Side-chain replacements in a minibinder against a DUF59 protein

The target is a DUF59 domain-containing protein from Sphingomonadales, possibly a single domain of it. Its binding site is formed by helical segments and neighbouring loops.

Target sequence: MNGAGGLVAEIEARLDAILDPCSVAMRDPMGLVEMGLVEDIAIATDGAVTVTLCLTDTSCVHFAGIAAYIKDALLPLAGVSSVDIAHTLDTIWTDERIRRRA

Starting binder, 92 residues: NSPSRREKFYLLHAITLAVLIMAVYPGESEEEVEEFMEEHEDELGEVARRYIREEIKHYKKNPEELREHIRRHPELAREALKLIREFRRRRQ

Computed backbone of the complex, before any changes:
């Protein structure tokens, strides 16, 4: 069994398969990780996962939809007992957070 | 962050909030909500429409969460209400 590093990588891959609706509306589709929306991934020893998002707008109405897709993607993973999604207000999203290679 | 990009994201969020208000609270039929989304298809895109379906399910079960979002974001709510009023006016 791979350690927590393997699970983190799998979580990142699954998060990045979820497309950000703002990026698609801009006709430049990006996953949640590529768009810089994932601020932190924390995995407790009991398997509780917390994903902290930095959204493009503090008034983002899509938070509930993003949270639902994240839960659906991560709950089936071995080693994941629960999934919680938080939204940070301490970091402001900017284009500099986009991680797409040119 | 460029003002043009922030303005586009803000507009997308205002359109989405307008859809949620019309779909979750009484006033518009499902057909009218779908028509509104079609009128704003260029701004929304395919993925936002899928998200909106999940968000409608969530807020129908938790309508107070949507009310709280509206209360916390009055400028966005005003923009959403402008869009709804324009939609209703066009249909008279």
């Amino acid at each position: 069994m791979n350690g927590a590093g393997g699970l983190v990588a799998e979580i990142e891959a699954r998060l990045d398969a979820i497309l950000d609706p703002c990026s698609v509306a801009m006709r430049d589709p990006m996953g949640l990780v590529e768009m810089g929306l994932v601020e932190d991934i924390a995995i407790a020893t009991d398997g509780a996962v917390t994903v902290t998002l930095c959204l493009t707008d503090t008034s983002c109405v899509h938070f509930a939809g993003i949270a639902a897709y994240i839960k659906d993607a991560l709950l089936p993973l071995a080693g994941v007992s629960s999934v919680d999604i938080a939204h940070t207000l301490d970091t402001i999203w900017t284009d500099e957070r986009i991680r797409r290679r040119a | 962050n460029s003002p043009s990009r922030r303005e586009k994201f803000y507009l997308l969020h205002a359109i989405t909030l307008a859809v949620l208000i019309m779909a979750v609270y009484p006033g518009e039929s499902e057909e009218e909500v779908e028509e509104f989304m079609e009128e704003h298809e260029d701004e929304l895109g395919e993925v936002a429409r899928r998200y909106i379906r999940e968000e409608i399910k969530h807020y129908k079960k938790n309508p107070e969460e949507l009310r709280e979002h509206i209360r916390r974001h009055p400028e966005l709510a005003r923009e959403a209400l402008k869009l709804i009023r324009e939609f209703r006016r066009r249909r008279q």

The site takes in much of target Leu19 to Asp28 and Thr56 to Tyr69. Every structure and outcome here is computed, and none rests on a measurement. Each variant is made from, and compared with, the best design so far, called the incumbent. Replacements are always in the binder.

1. Is predicted binding better after p.Glu55Leu? No, it is far worse. In binder helix 3, Glu55 hydrogen-bonds to target His62 and rests against Ala64 and Gly65. With leucine, the binder cannot be placed on the target with confidence. A leucine side chain cannot hydrogen-bond, which suggests that this polar contact matters. The starting design stays.

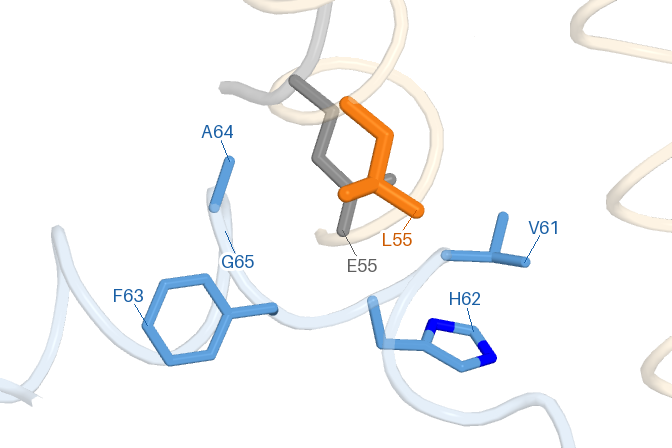
The p.Glu55Leu site, with the old side chain in gray, the new one in orange and target residues, including His62, Ala64 and Gly65, in blue. The close-ups each come from a single predicted structure, whose polar contacts are dashed; the description keeps to bonds found in a majority of the models.

2. Is p.Leu12Phe + p.His69Phe an improvement or a regression in modelled binding? An improvement, and both replacements are carried forward. Binder Leu12 touches target Cys22, whereas Phe12 also reaches Pro21, Ala25 and His62. In helix 4, binder position 69 gives up a hydrogen bond to the backbone of target Ser59 and lies against Thr58, Cys60 and Val61. Broader nonpolar packing probably helps, though this pair alone cannot show which ring contributes.

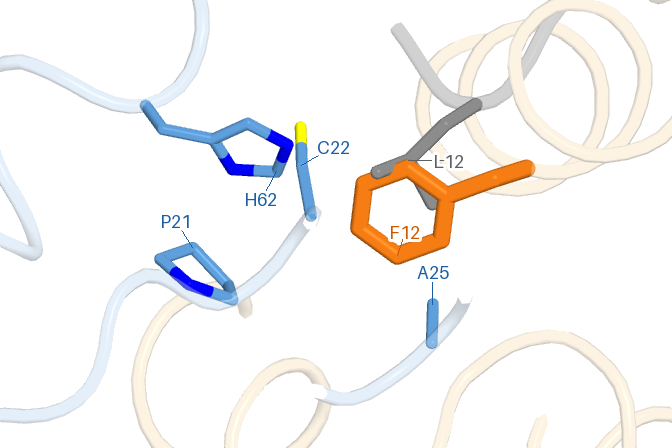
The p.Leu12Phe site beside target Pro21, Cys22, Ala25 and His62.

3. Does p.Tyr51Ala make a weaker binder? No, it is predicted to be far stronger, and it becomes the incumbent. Tyr51, in binder helix 3, hydrogen-bonds to the backbone of target Leu19 and contacts Pro21, Ile66 and Tyr69; alanine touches only target Gly65. However, binder Val47 gains packing and a backbone hydrogen bond with target Tyr69, and binder Arg50 forms a salt bridge with target Asp72. Removing the ring plausibly lets the helix sit better.

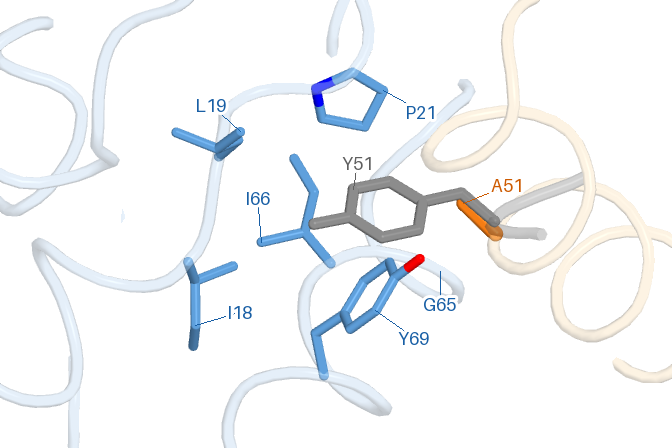
The p.Tyr51Ala site with target Leu19, Pro21, Gly65, Ile66 and Tyr69.

4. How does p.Gly45Gln + p.Ala51Tyr look for binding? Poor; predicted binding deteriorates sharply. Gln45, in a binder loop, adds contacts with target Val24 and Arg27, including a hydrogen bond to the Val24 backbone, and Tyr51 recovers its old partners. Yet binder Val47 loses its hold on target Pro21 and Tyr69, consistent with the tyrosine displacing the helix. Neither replacement is kept.

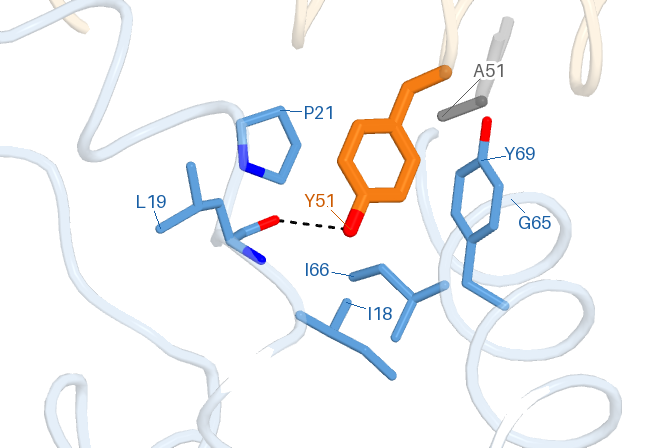
The p.Ala51Tyr site with target Leu19, Pro21, Gly65 and Tyr69.

5. Is binding better after p.Leu44Tyr + p.Ala51Phe, or not? It is predicted to be worse, so the incumbent stands. Binder Leu44 only grazes target Ala25, and Tyr44 finds no lasting partner. Phe51 contacts target Pro21, Gly65, Ile66 and Tyr69, but binder Val47 again parts from Tyr69 and the Arg50 salt bridge disappears. Bulk at 51 seems troublesome even without a hydroxyl, although Tyr44 may contribute.

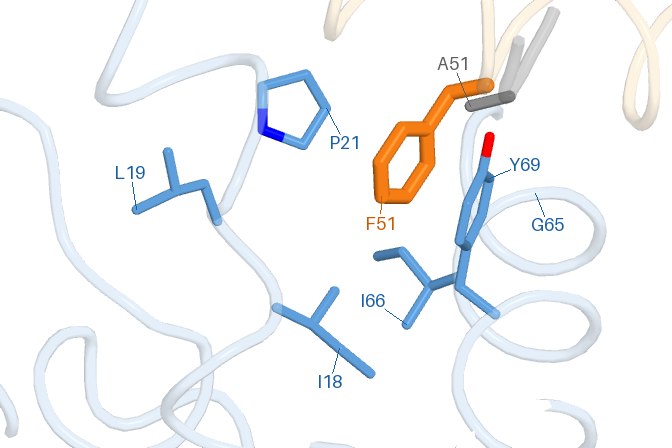
The p.Ala51Phe site with target Pro21, Gly65, Ile66 and Tyr69.

6. Is p.Tyr10Phe + p.Val19Ala a gain or a loss against the incumbent? Neither; computed binding is on par, and the pair is not adopted. These helix 1 positions make no consistent target contact before or after. Binder Arg50 loses its salt bridge to target Asp72, and binder His73 its hydrogen bond to the target Asp57 backbone, so both links appear dispensable.

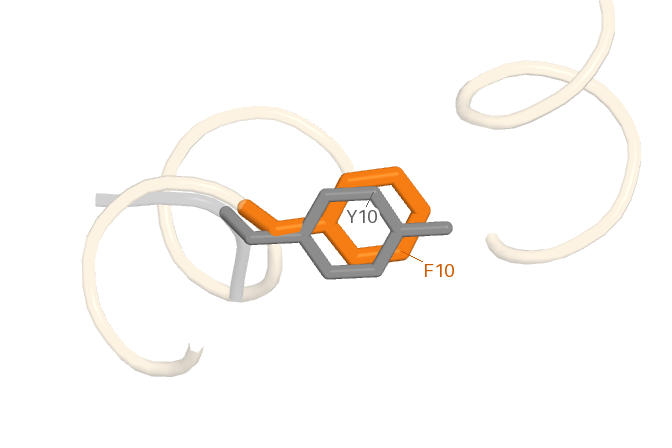
The p.Tyr10Phe site, with no target residue near enough to draw.

7. Might p.Arg5His + p.Ala51Thr weaken the binder? Yes, it is predicted to be much weaker, and is set aside. Binder His5 still touches target Met26 but lacks arginine's salt bridge to Asp28. Thr51 adds contact with target Pro21 and a backbone hydrogen bond to Tyr69, while binder Val47 loses its own links to Tyr69. The lost charge, the branched side chain at 51, or both could be responsible.

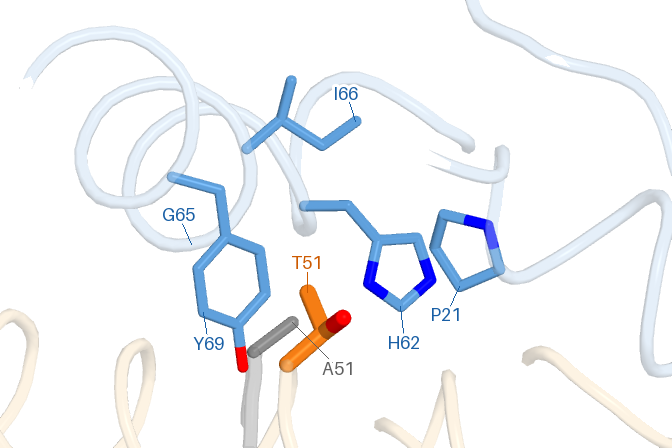
The p.Ala51Thr site with target Pro21, Gly65 and Tyr69.

8. How does p.Lys8Tyr look? Unremarkable, with predicted binding about the same. Lys8, in binder helix 1, lies against target Met26. Tyrosine keeps that contact and extends to target Arg27, while binder Arg5 slips off Met26. The exchange seems roughly even, and the incumbent keeps its lysine.

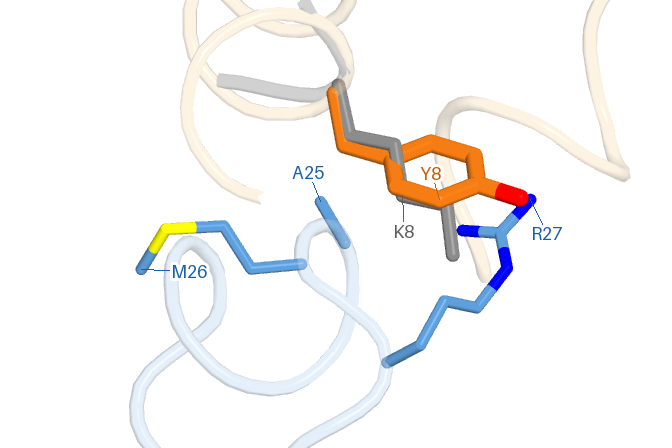
The p.Lys8Tyr site with target Ala25, Met26 and Arg27.

9. Does binding improve with p.Glu55Asp + p.Lys61Glu? No, modelled binding is far worse, and both are dropped. Binder position 61 has no stable target partner either way. Asp55 still hydrogen-bonds to target His62 and adds a bond to the Gly65 backbone, so the contacts do not readily explain the loss. The shorter acid may force an awkward approach, or the charge reversal at 61 may act indirectly.

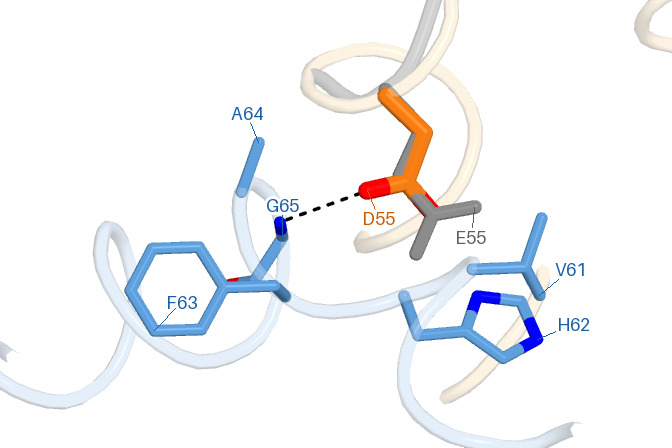
The p.Glu55Asp site with target His62, Ala64 and Gly65.

10. Is p.Glu46Val + p.Glu54Val an improvement or a regression? A regression in predicted binding, leaving the incumbent in place. Binder position 46 only brushes target Tyr69 in either form. Glu54 touches target Ala68, and Val54 adds Ala64 and Gly65, so lost packing there is not the explanation. Valine favors helices less than glutamate does, and introducing it twice may unsettle helix 3.

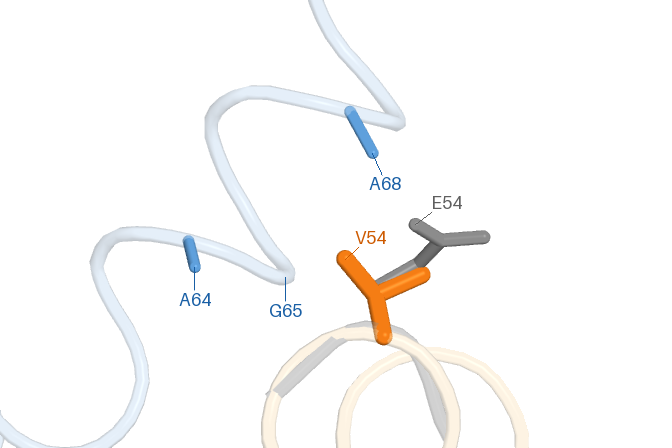
The p.Glu54Val site with target Ala64, Gly65 and Ala68.

11. Does p.Thr16Gln + p.Leu44Val give a weaker binder? Yes, far weaker by prediction, and it is not retained. In the incumbent, binder Thr16 sits against target His62, while Leu44 skims target Ala25. The variant yields no reliable bound arrangement. The longer glutamine may crowd His62, but its effect cannot be separated from that of valine in helix 2.

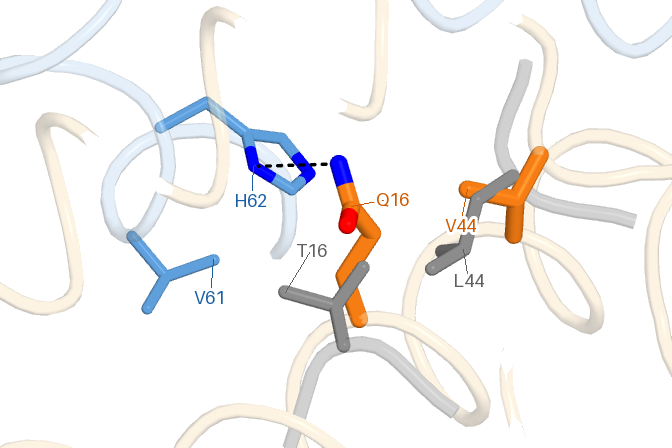
A close view of p.Thr16Gln + p.Leu44Val with target Val61 and His62.

12. What is the outlook for p.Arg5Asp + p.Phe12Ala? Poor; computed binding falls steeply, and the incumbent holds. Binder Phe12 covers target Pro21, Cys22, Ala25 and His62, whereas alanine scarcely reaches Ala25. Binder Asp5 puts a negative charge where arginine pairs with target Asp28. Either the vacated nonpolar patch or the broken salt bridge could account for the decline.

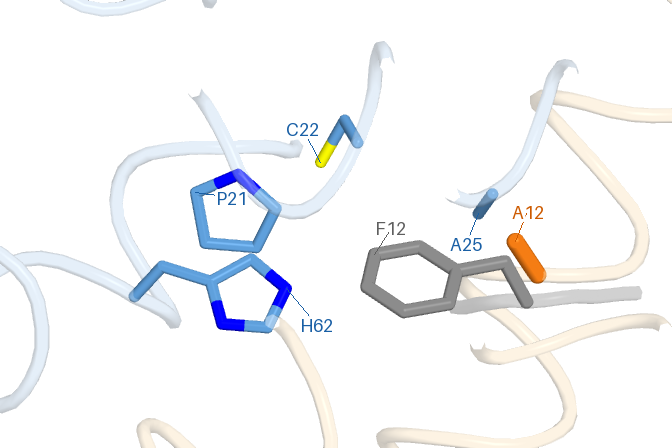
The p.Phe12Ala site with target Pro21, Cys22, Ala25 and His62.

13. Is binding better after p.Phe69His? No, the prediction is worse, so binder Phe69 stays. Histidine retains contact with target Thr58 and Val61 but loses Cys60. This reversal isolates one replacement from variant 2 and shows that Phe69 contributes on its own, probably because a larger, nonpolar ring suits the cysteine and valine surface.

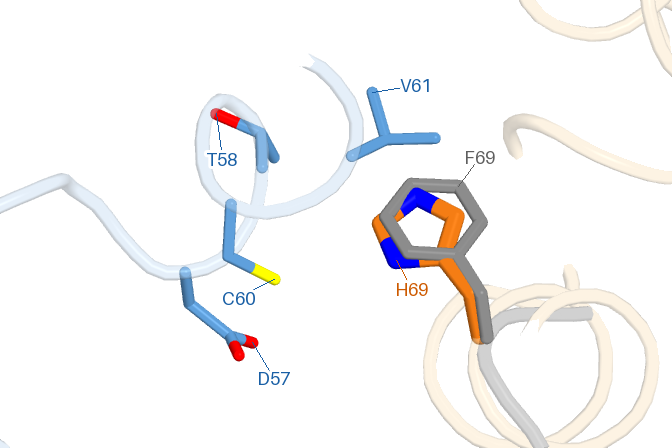
The p.Phe69His site with target Asp57, Thr58, Cys60 and Val61.

14. Is p.Lys8Tyr + p.Ala48Gly a step forward or back? Forward in predicted binding, making it the new incumbent. Binder Tyr8 again spans target Met26 and Arg27. Position 48 has only marginal contact with target Pro21 as alanine or glycine, and binder His13 gains contact with target His62. Since p.Lys8Tyr alone is neutral, Gly48 probably supplies the gain, by itself or together with Tyr8, perhaps by leaving more room near the proline.

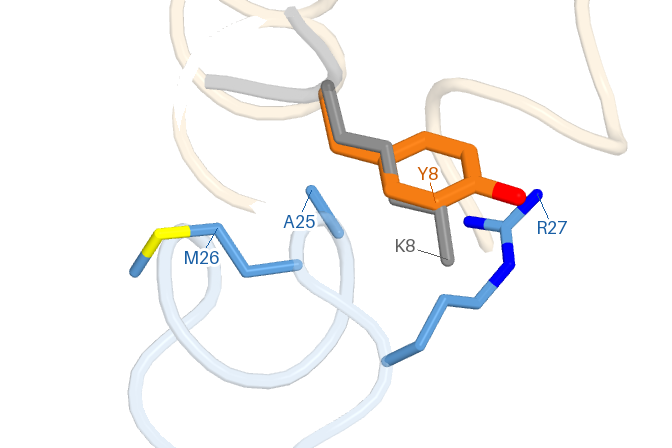
The p.Lys8Tyr replacement beside target Ala25, Met26 and Arg27.

15. Might p.Val47Tyr weaken binding? Yes, it is expected to weaken greatly, and valine stays. Binder Val47 nestles among target Leu19, Pro21, Val24 and Tyr69. Tyrosine keeps most of these, trading Val24 for Ile18, and binder Asp42 gains a salt bridge to target Arg27. These contacts hardly explain so large a loss; a compact side chain may simply fit this nonpolar patch better.

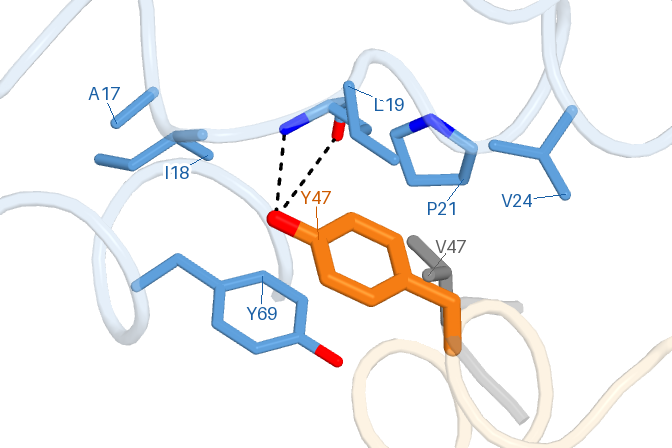
The p.Val47Tyr site with target Ile18, Leu19, Pro21, Val24 and Tyr69.

16. How does p.Gly48Val fare? Badly; modelled binding deteriorates a great deal, so glycine remains. Valine presses against target Pro21, which glycine hardly meets. Meanwhile, binder His13 loses its hydrogen bond and packing with target His62, and binder Phe9 leaves target Thr58. Bulk at 48 appears to prop the interface apart, in keeping with the gain when glycine replaces alanine.

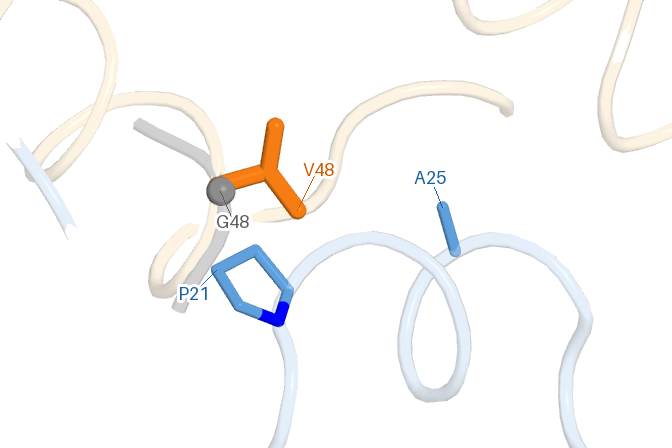
The p.Gly48Val site with target Pro21 and Ala25.

17. Is binding better with p.Phe87Trp, or not? Not better; the prediction is essentially unchanged, and the incumbent stays. Position 87 lies in binder helix 5, where neither ring makes sustained contact with the target, so tryptophan's extra surface presumably has nothing to engage.

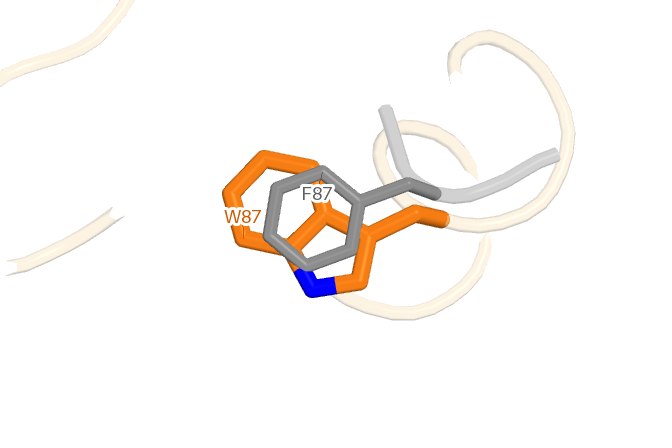
The p.Phe87Trp site, with no target residue close enough to show.

18. Is p.Tyr8Asp an improvement or a regression? Neither; predicted binding is comparable, and Tyr8 is retained. Tyrosine lies along target Met26 and Arg27, whereas aspartate makes only glancing contact with them and Ala25. With lysine, tyrosine and aspartate performing alike, packing at binder position 8 seems to matter little, which strengthens the case for Gly48 in variant 14.

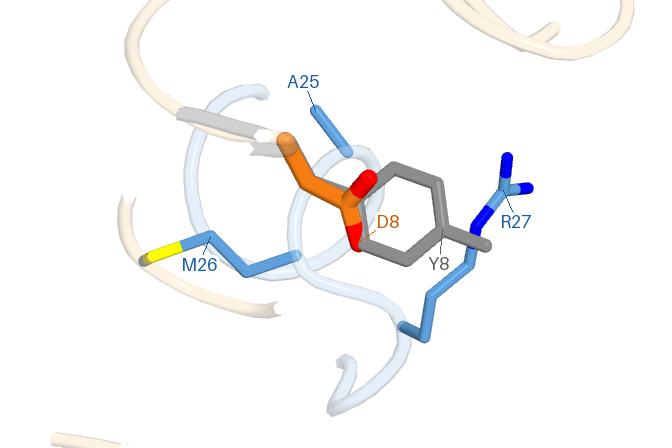
The p.Tyr8Asp site with target Ala25, Met26 and Arg27.

19. Does p.Thr16Tyr + p.Ala51Trp make the binder weaker? Yes, it is predicted to be far weaker, and neither replacement is kept. Binder Thr16 and Ala51 sit against target His62 and Gly65, respectively, and with large rings at both positions no trustworthy complex emerges. Crowding would fit the earlier variants at each, though the blame cannot be divided.

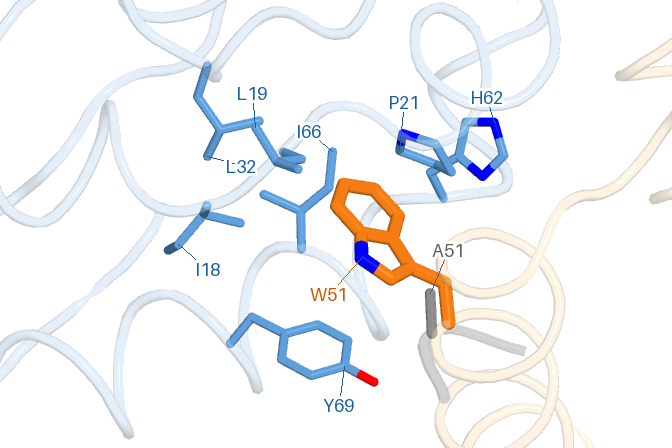
The p.Ala51Trp site with target Leu19, Pro21, His62, Ile66 and Tyr69.

The best design overall is variant 14, which carries p.Lys8Tyr + p.Leu12Phe + p.Ala48Gly + p.Tyr51Ala + p.His69Phe. It is predicted to bind far better than the starting design, and its interface is modelled with confidence.

Final binder: NSPSRREYFYLFHAITLAVLIMAVYPGESEEEVEEFMEEHEDELGEVGRRAIREEIKHYKKNPEELREFIRRHPELAREALKLIREFRRRRQ

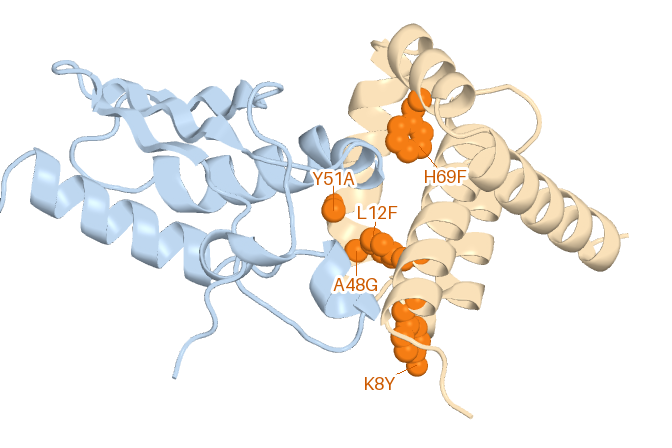
The whole final complex, with the target in pale blue, the binder in pale orange and side chains that differ from the start as orange spheres.

The predictions favor a binder whose helix 3 meets the target with small side chains: compact, nonpolar Val47 among target Leu19, Pro21, Val24 and Tyr69, Gly48 near target Pro21, and Ala51 over target Gly65. Nonpolar rings are favored elsewhere, with binder Phe69 on target Cys60 and Val61 and, less certainly because it is never varied alone, Phe12 on target Pro21, Cys22 and Ala25.

Around target His62, the favored arrangement has hydrogen bonds from binder Glu55 and His13, with the small Thr16 alongside. Binder Arg5 opposite target Asp28 also appears worth keeping, while binder positions 8, 10, 19 and 87 tolerate the replacements tried. The predictions argue against added bulk at binder positions 47, 48 and 51 and against leucine at 55. Paired replacements also cast doubt on aspartate at 55, larger residues at 16, and valines at 46 and 54. On this target, a side chain that makes more contacts of its own can still lower predicted binding, apparently by costing other residues theirs.